# Mutating an antibody Fv against a glyoxalase superfamily protein

The target is a Glyoxalase/Bleomycin resistance protein/Dioxygenase superfamily protein from Alphaproteobacteria.

Target sequence: MAPAAGYPTLRVARPANDLAALHRFYCDGAGFSELTSFDHNGYQGLILGIPEAKWHLELLREEGVRAPRCNSDEHLLVLYMPEDQLWQTAIDRMQHHGYKPVRSHNPYWDDVGMTFEDPEGYRIVFQRRAWTL

Starting Fv, with each chain numbered sequentially: VH: EVQLQQSGPELVKPGASVKMSCKASGYFFALSIMHWVKQKPGQGLEWIGYIDVLNDEIKYNEKFKGKATLTSDKSSSTAYMELSSLTSEDSAVYYCARLLFDSYWGQGTLVTVSA VL: DIVMTQSPATLSVTPGDRVSLSCRASQSVNDQLHWYRQKSHESPRLLIKYADQLDSGIPSRFSGSGSGSDFTLSINSVEPEDVGVYYCQNSNINYNTFGSGTKLEIK

Co-folded model of the target and the binder:
């Protein structure tokens, strides 16, 4: 009888051109931690997230390759933030660092959340509610 | 509920230094930005600077460089401001504040510089 | 540095009056302009953020307008509890400044 398998850790991986600008957006702005980074064989990477979370974002710059700008306003990272002051603090940080919210493609995200676009066209939503089944 | 509780009034002599505190509760202090503001009696508000508690980055109003020193302690959820080389021009109420999307202010710390 | 100039310095009014307070920035601040009221012996209270967004719990008689370098706070029917000093504030990632203030008094 095999033991129950653990749930997987989620990595969202994206191509990137300007890791410094993206580090400012996600770390200084959104409050993510740099969990690790690497620079090896023409690849530079940032691994960003929250240390205790089961997910992280990888931003990867490949030498000699220009990453395309995100071509869809519907490609979202969504963080559900049921703690009102965590949501407020995230919005304060983004606006303090000069990032303005954008209107979401799906207006559902604008009802109780705010959407921001990173320097390379990818979007993050801070959703001011719990998510439950 | 967000609260910013500042340290009590200070009566100090010219040339001395004073360090005041602002204890935060009811939110995620370690991810936040704390501003400091001066108000002389009967006068307007003067922005001193901020500290980004997350990364310890600090910005000062040029008028307060060398006068004010901002620090924070994540473990106690407390921001600090130290004023050095005090003169009568430093006699004021000093506020800590969150200023942007929702604004919260401490009650102020009165500093009186008297010979 | 951005200088925020408020006018008038003092405004004496009768309850029910419609009033406008002016704030001018020495250079464009886009919509990074906020309004506070400070009542006697109290900490400042945010009224309007980003030029025209009313803060939660602020009466609808307050409104804001303007962009760039010229901003206005309006009170469409002044009430006695509106006495105090009104400050505009520029927010900028490199620098913040408060205006000189406008004192609102009841005759």
């Amino acid at each position: 009888m095999a033991p129950a398998a653990g749930y997987p850790t989620l990595r969202v991986a994206r191509p990137a051109n300007d890791l410094a600008a993206l580090h400012r957006f996600y770390c200084d702005g959104a409050g993510f931690s740099e969990l690790t980074s690497f620079d090896h064989n023409g690849y530079q990477g940032l691994i960003l997230g929250i240390p205790e979370a089961k997910w992280h974002l990888e931003l990867l710059r490949e030498e000699g390759v220009r990453a395309p700008r995100c071509n869809s306003d519907e490609h979202l990272l969504v963080l559900y933030m049921p703690e009102d002051q965590l949501w407020q603090t995230a919005i304060d940080r983004m606006q303090h660092h000069g990032y303005k919210p954008v209107r979401s493609h799906n207006p559902y995200w604008d009802d109780v959340g705010m959407t921001f676009e990173d320097p390379e066209g990818y979007r993050i939503v801070f959703q001011r509610r719990a998510w439950t089944l | 509920e967000v609260q910013l509780q500042q340290s009590g009034p200070e009566l100090v002599k010219p040339g001395a230094s004073v360090k005041m505190s602002c204890k935060a509760s009811g939110y995620f202090f370690a991810l936040s930005i704390m501003h400091w503001v001066k108000q002389k009696p009967g006068q307007g508000l003067e922005w001193i600077g901020y500290i980004d508690v997350l990364n310890d980055e600090i910005k000062y109003n040029e008028k307060f460089k060398g006068k004010a020193t901002l620090t924070s302690d994540k473990s106690s959820s407390t921001a600090y401001m130290e004023l050095s080389s005090l003169t009568s021009e430093d006699s004021a109420v000093y506020y800590c504040a969150r200023l942007l999307f929702d604004s919260y202010w401490g009650q102020g710390t009165l500093v009186t510089v008297s010979a | 540095d951005i200088v925020m100039t408020q006018s008038p310095a003092t405004l004496s009014v009768t309850p029910g009056d419609r009033v406008s307070l002016s704030c001018r920035a020495s250079q464009s601040v886009n919509d990074q302009l906020h309004w506070y009221r400070q009542k006697s012996h109290e900490s400042p209270r945010l009224l309007i953020k980003y030029a025209d967004q009313l803060d939660s719990g602020i009466p609808s008689r307050f409104s804001g307008s303007g962009s760039g370098s010229d901003f206005t706070l309006s009170i469409n029917s002044v009430e006695p509890e509106d006495v105090g000093v009104y400050y505009c504030q520029n927010s900028n990632i490199n620098y913040n400044t408060f205006g000189s203030g406008t004192k609102l008094e009841i005759k």

All structures and binding effects here are predicted by computation, not measured.

## Step 1: VH G26S and Y50K

Q: The starting Fv is the first parent, and it has no reliable pose or assignable contacts. What happens when VH Gly26 (CDR-H1) becomes serine and Tyr50 (CDR-H2) becomes lysine?

A: Predicted affinity falls. The pose remains uncertain, so contacts cannot explain why.

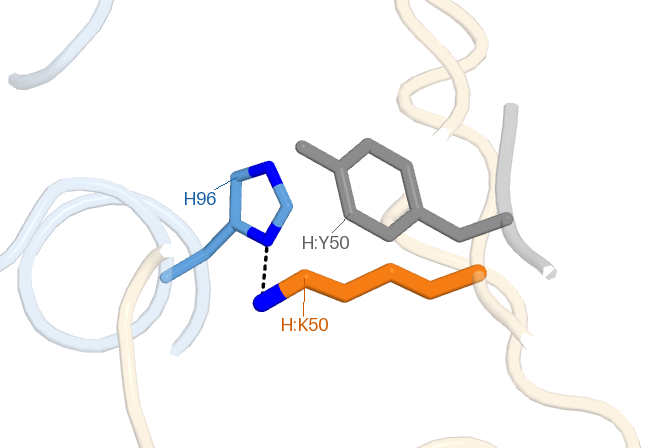
VH Y50K with target His96; close-ups show old side chains in gray, new ones in orange and target residues in blue. These views use one predicted model apiece and draw its polar contacts as dashes; the discussion ignores those that don't recur across predictions.

## Step 2: VH L100A and Y104F

Q: In CDR-H3, Leu100 shrinks to alanine and Tyr104 loses its hydroxyl. Neither has known contacts. How does binding respond?

A: The pair is predicted to diminish binding. Again, there is no dependable pose to interpret.

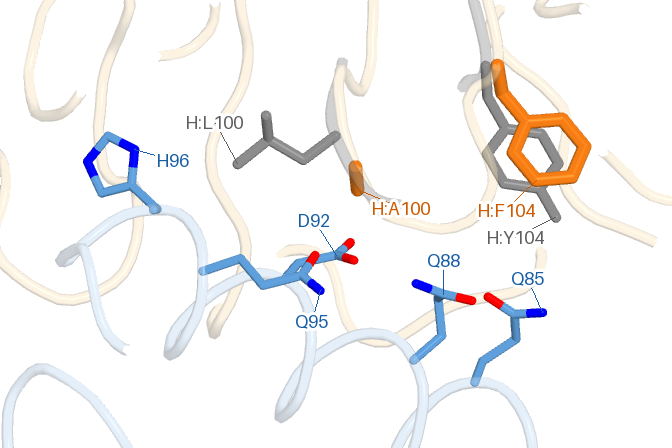
VH L100A and Y104F with target Gln85, Gln88, Asp92, Gln95 and His96.

## Step 3: VH R98S and VL I93F

Q: VH Arg98 (CDR-H3) gives up its charge, and VL Ile93 (CDR-L3) turns aromatic. Their partners are also unknown. What follows?

A: Predicted affinity falls, and the placement is still too uncertain to suggest a cause. The starting Fv remains the parent.

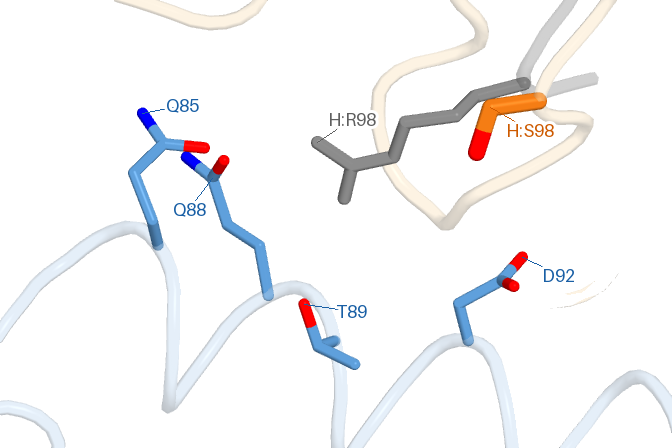
VH R98S with target Gln85, Gln88, Thr89 and Asp92.

## Step 4: VH L100Y and F101Y

Q: Leu100 and Phe101, CDR-H3 neighbours without assignable contacts, both become tyrosine. What is the effect?

A: Predicted affinity rises sharply, and this design becomes the parent. A well-defined pose appears against a helical stretch of the target.

VH Tyr100 rests against target Asp92, Gln95 and His96, hydrogen-bonding to the histidine. VH Tyr101 nestles among target Trp87, Gln88, Ile91 and Met114. It also hydrogen-bonds to target Arg128 and, through its backbone, to Asp92 and Gln95. Tyrosine probably suits this mixed surface because it combines a broad ring with a polar tip.

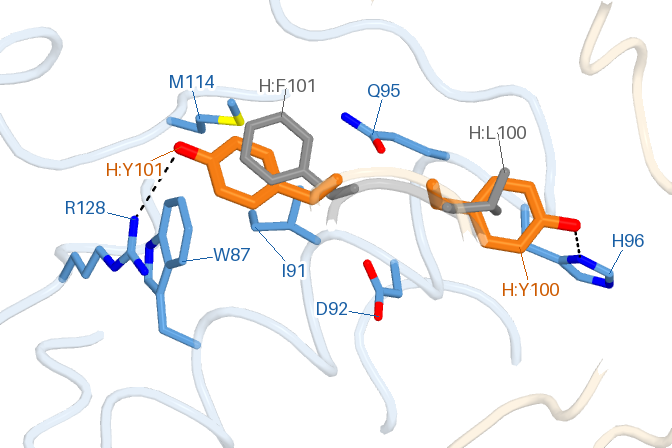
VH L100Y and F101Y with target Trp87, Ile91, Asp92, Gln95, His96, Met114 and Arg128.

## Step 5: VH Y27T and VL N94I

Q: VH Tyr27 (CDR-H1) leans on target Gln85, while VL Asn94 (CDR-L3) hydrogen-bonds to target His96, including its backbone. How do threonine and isoleucine fare there?

A: Predicted affinity falls steeply, and the pose becomes unreliable. Threonine may offer too little surface, or branched isoleucine may fit poorly beside the histidine.

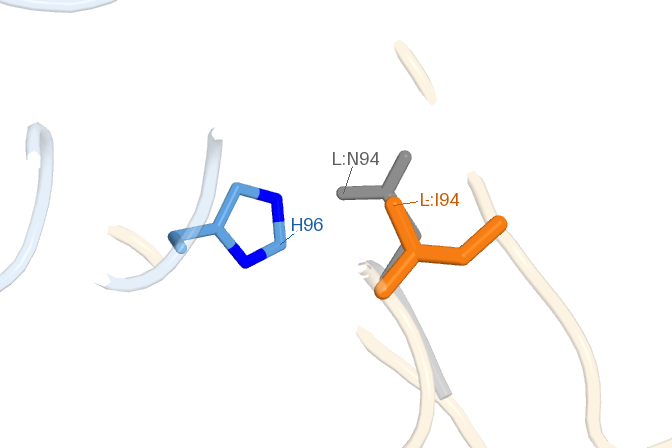
VL N94I with target His96.

## Step 6: VH Y101E and VL I93T

Q: VH Tyr101 spans the target patch around Trp87 and reaches Arg128; VL Ile93 touches target Gly98. What do glutamate and threonine do?

A: They are predicted to diminish binding greatly. VH Glu101 retains only contact with target Ile91 and the backbone bond to Asp92, while VL Thr93 just skims target residues 95–98. VH Asp52 gains a hydrogen bond to target His97, but VH Tyr104 loses one to Gln88. A carboxylate is probably a poor substitute for a ring on this partly hydrophobic patch.

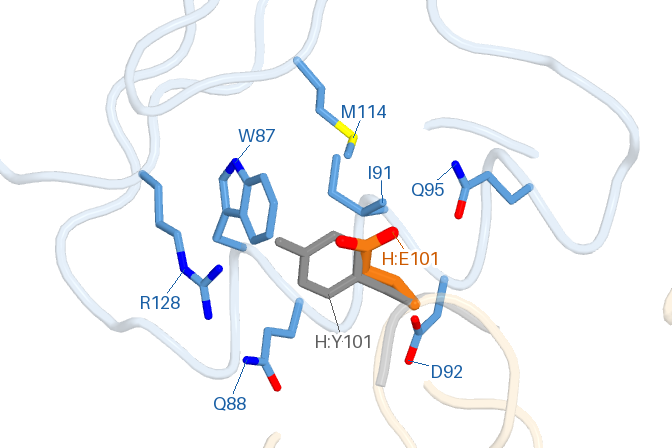
VH Y101E with target Trp87, Ile91, Asp92, Met114 and Arg128.

## Step 7: VH F28D and Y101F

Q: Phe28 (CDR-H1) covers target Glu83, Gln85 and Leu86, and VH Tyr101 bonds to target Arg128. What if the first becomes aspartate and the second loses its hydroxyl?

A: Predicted affinity falls. VH Asp28 finds no lasting partner, perhaps repelled by target Glu83. VH Phe101 preserves the ring contacts but lacks the bonds to target Arg128 and Gln95. Either mutation could be responsible.

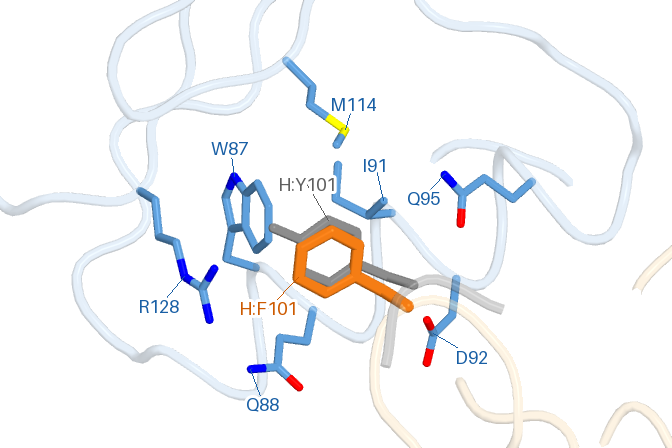
VH Y101F with target Trp87, Ile91, Gln95, Met114 and Arg128.

## Step 8: VH Y100N and VL I93Q

Q: VH Tyr100 lies across target Asp92, Gln95 and His96, and VL Ile93 meets target Gly98. How do amide side chains compare?

A: A large fall in affinity is predicted. VH Asn100 touches and hydrogen-bonds to target Asp92 alone, and VL Gln93 makes no consistent contact. VH Tyr101 also loses its bonds to target Gln95 and Arg128, suggesting that the ring at VH 100 helps position its neighbour.

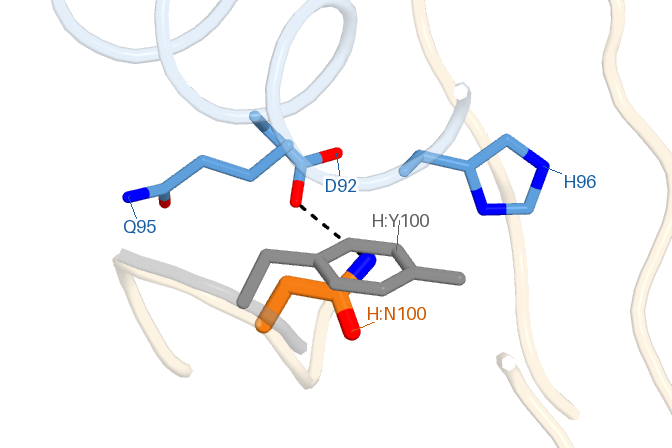
VH Y100N with target Asp92, Gln95 and His96.

## Step 9: VH N55D and VL Y50L

Q: VH Asn55 (CDR-H2) grazes target Asp28, while VL Tyr50 (CDR-L2) contacts and hydrogen-bonds to target Gln95. What comes of aspartate and leucine?

A: The mutations are predicted to diminish binding. VH Asp55 loses touch with the target, and VL Leu50 only brushes Gln95. VH Asp102 gains a salt bridge to target Arg128, but VH Tyr101 and Tyr104 lose their bonds to Arg128 and Gln88. Repulsion from target Asp28, or this rearrangement, may account for the cost.

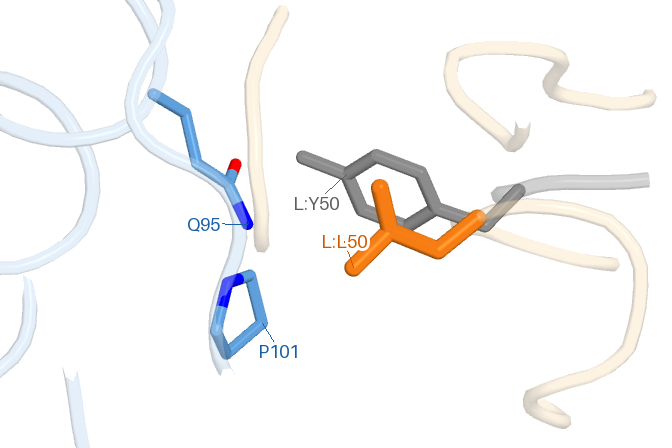
VL Y50L with target Gln95 and Pro101.

## Step 10: VH L54T and VL I93V

Q: VH Leu54 (CDR-H2) lies against target Arg93, and VL Ile93 against target Gly98. What happens when both shrink?

A: Predicted affinity falls a long way. VH Thr54 scarcely reaches target Arg93, VL Val93 shifts to target His97, and VH Tyr101 loses its Arg128 bond. Leucine's length may be needed to cover the arginine's aliphatic stem, though valine could share the blame.

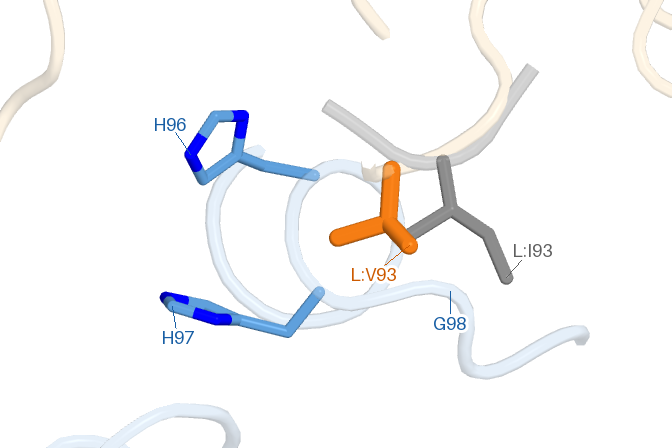
VL I93V with target His96, His97 and Gly98.

## Step 11: VL Y50N and N94G

Q: Tyr50 hydrogen-bonds to target Gln95, and VL Asn94 to target His96. How does the Fv respond to asparagine and glycine?

A: This pair is predicted to boost binding and becomes the parent. VL Asn50 makes only glancing contact with target Gln95, so the tyrosine there appears dispensable. VL Gly94 forms a backbone-to-backbone hydrogen bond with target His96. Glycine's small size may ease that approach, which would also fit the isoleucine result in step 5, but neither mutation is tested alone.

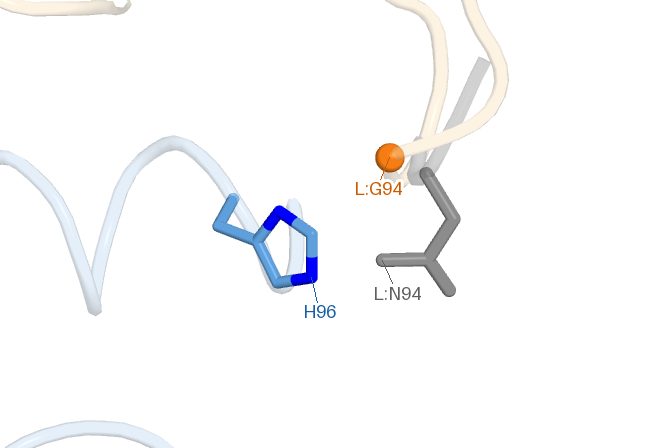
VL N94G with target His96.

## Step 12: VH G26V and Y100W

Q: Gly26 lightly touches target Gln85, and VH Tyr100 sits against target Asp92, Gln95 and His96. What does extra bulk at both do?

A: It is predicted to diminish binding severely, and no trustworthy pose remains. Tryptophan may not fit the tyrosine's site, or valine may distort CDR-H1.

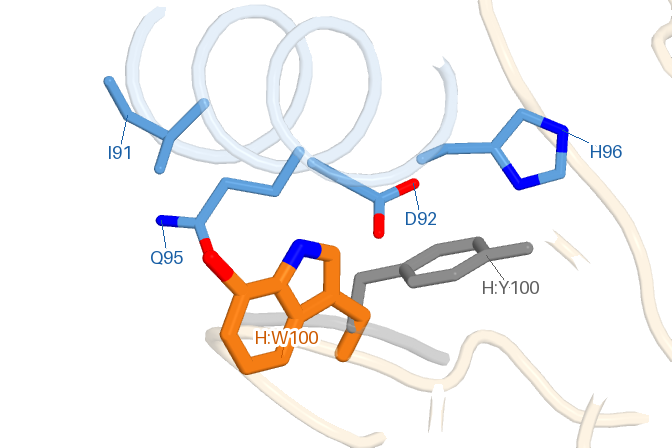
VH Y100W with target Ile91, Asp92, Gln95 and His96.

## Step 13: VH Y100Q and VL D31Y

Q: VH Tyr100 hydrogen-bonds to target His96, and VL Asp31 (CDR-L1) forms a salt bridge with target Lys100. How do glutamine and tyrosine perform?

A: Predicted affinity falls markedly. VH Gln100 contacts only target His96, and VL Tyr31 touches Lys100 without pairing with its charge. VH Tyr101 gains contact with target Gln95 but loses Gln88 and its Arg128 bond. The missing ring and salt bridge probably both matter.

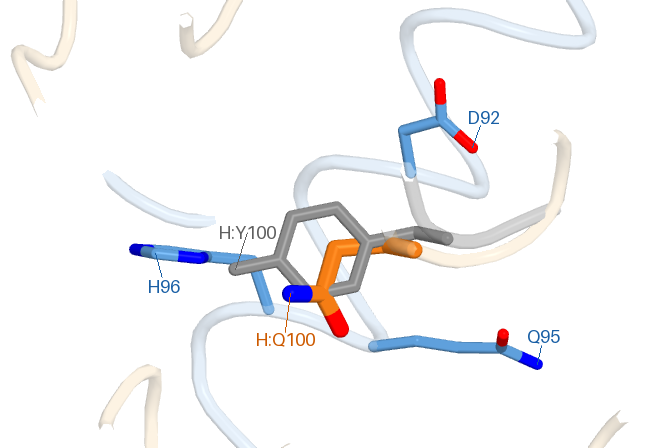
VH Y100Q with target Asp92, Gln95 and His96.

## Step 14: VH D102T and VL N96L

Q: VH Asp102 (CDR-H3) brushes target Gln88 and Asp92, while VL Asn96 (CDR-L3) has no persistent target contact. What do threonine and leucine bring?

A: Predicted affinity rises, and both mutations are kept. VH Thr102 only grazes target Gln88, and VL Leu96 stays off the target. Elsewhere, VH Arg98 gains a hydrogen bond to target Thr89 and VL Ile93 contacts His97, while VH Tyr50 loses its bond to His96. The benefit may be indirect, perhaps from removing a negative charge near target Asp92.

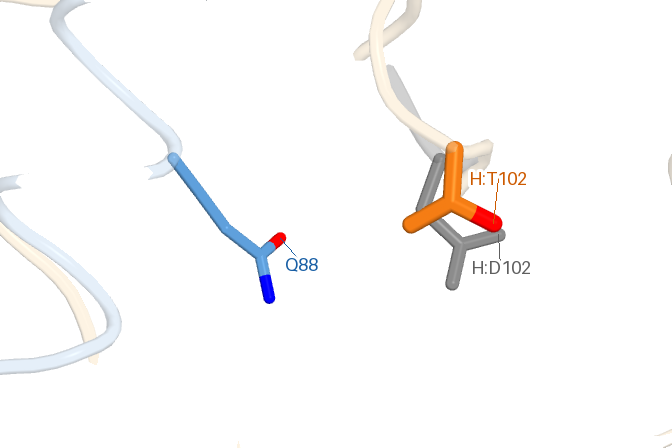
VH D102T with target Gln88.

## The resulting Fv

The best design overall carries VH L100Y, F101Y and D102T, with VL Y50N, N94G and N96L. Its modelled interface is well defined, and its predicted affinity is far above the start's.

Final sequence: VH: EVQLQQSGPELVKPGASVKMSCKASGYFFALSIMHWVKQKPGQGLEWIGYIDVLNDEIKYNEKFKGKATLTSDKSSSTAYMELSSLTSEDSAVYYCARLYYTSYWGQGTLVTVSA VL: DIVMTQSPATLSVTPGDRVSLSCRASQSVNDQLHWYRQKSHESPRLLIKNADQLDSGIPSRFSGSGSGSDFTLSINSVEPEDVGVYYCQNSNIGYLTFGSGTKLEIK

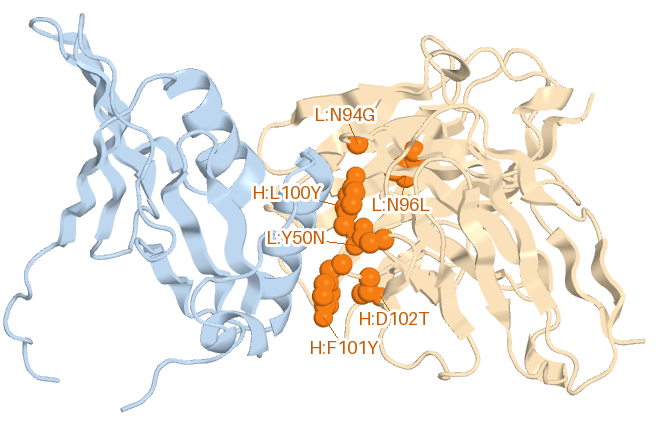
The final complex, with the target in pale blue, the Fv in pale orange and side chains that differ from the start as orange spheres.

## What this target wants

The predictions favor tyrosines at VH 100 and 101, gripping the target's helical stretch from Trp87 to His96 and reaching Met114 and Arg128. Around them, they favor aromatic VH 27 and 28 near target Gln85, leucine at VH 54 against Arg93, isoleucine at VL 93 beside His97, and glycine at VL 94 beside His96.

The final model also pairs opposite charges: VH Arg98 with target Asp92, VH Asp52 with target Arg93, and VL Asp31 with target Lys100.

The predictions argue against replacing either central tyrosine, shortening the hydrophobic side chains at VH 54 and VL 93, or placing aspartate near the target's acidic residues at VH 28, 55 or 102. Because every step changes two residues, these preferences for individual positions remain inferences.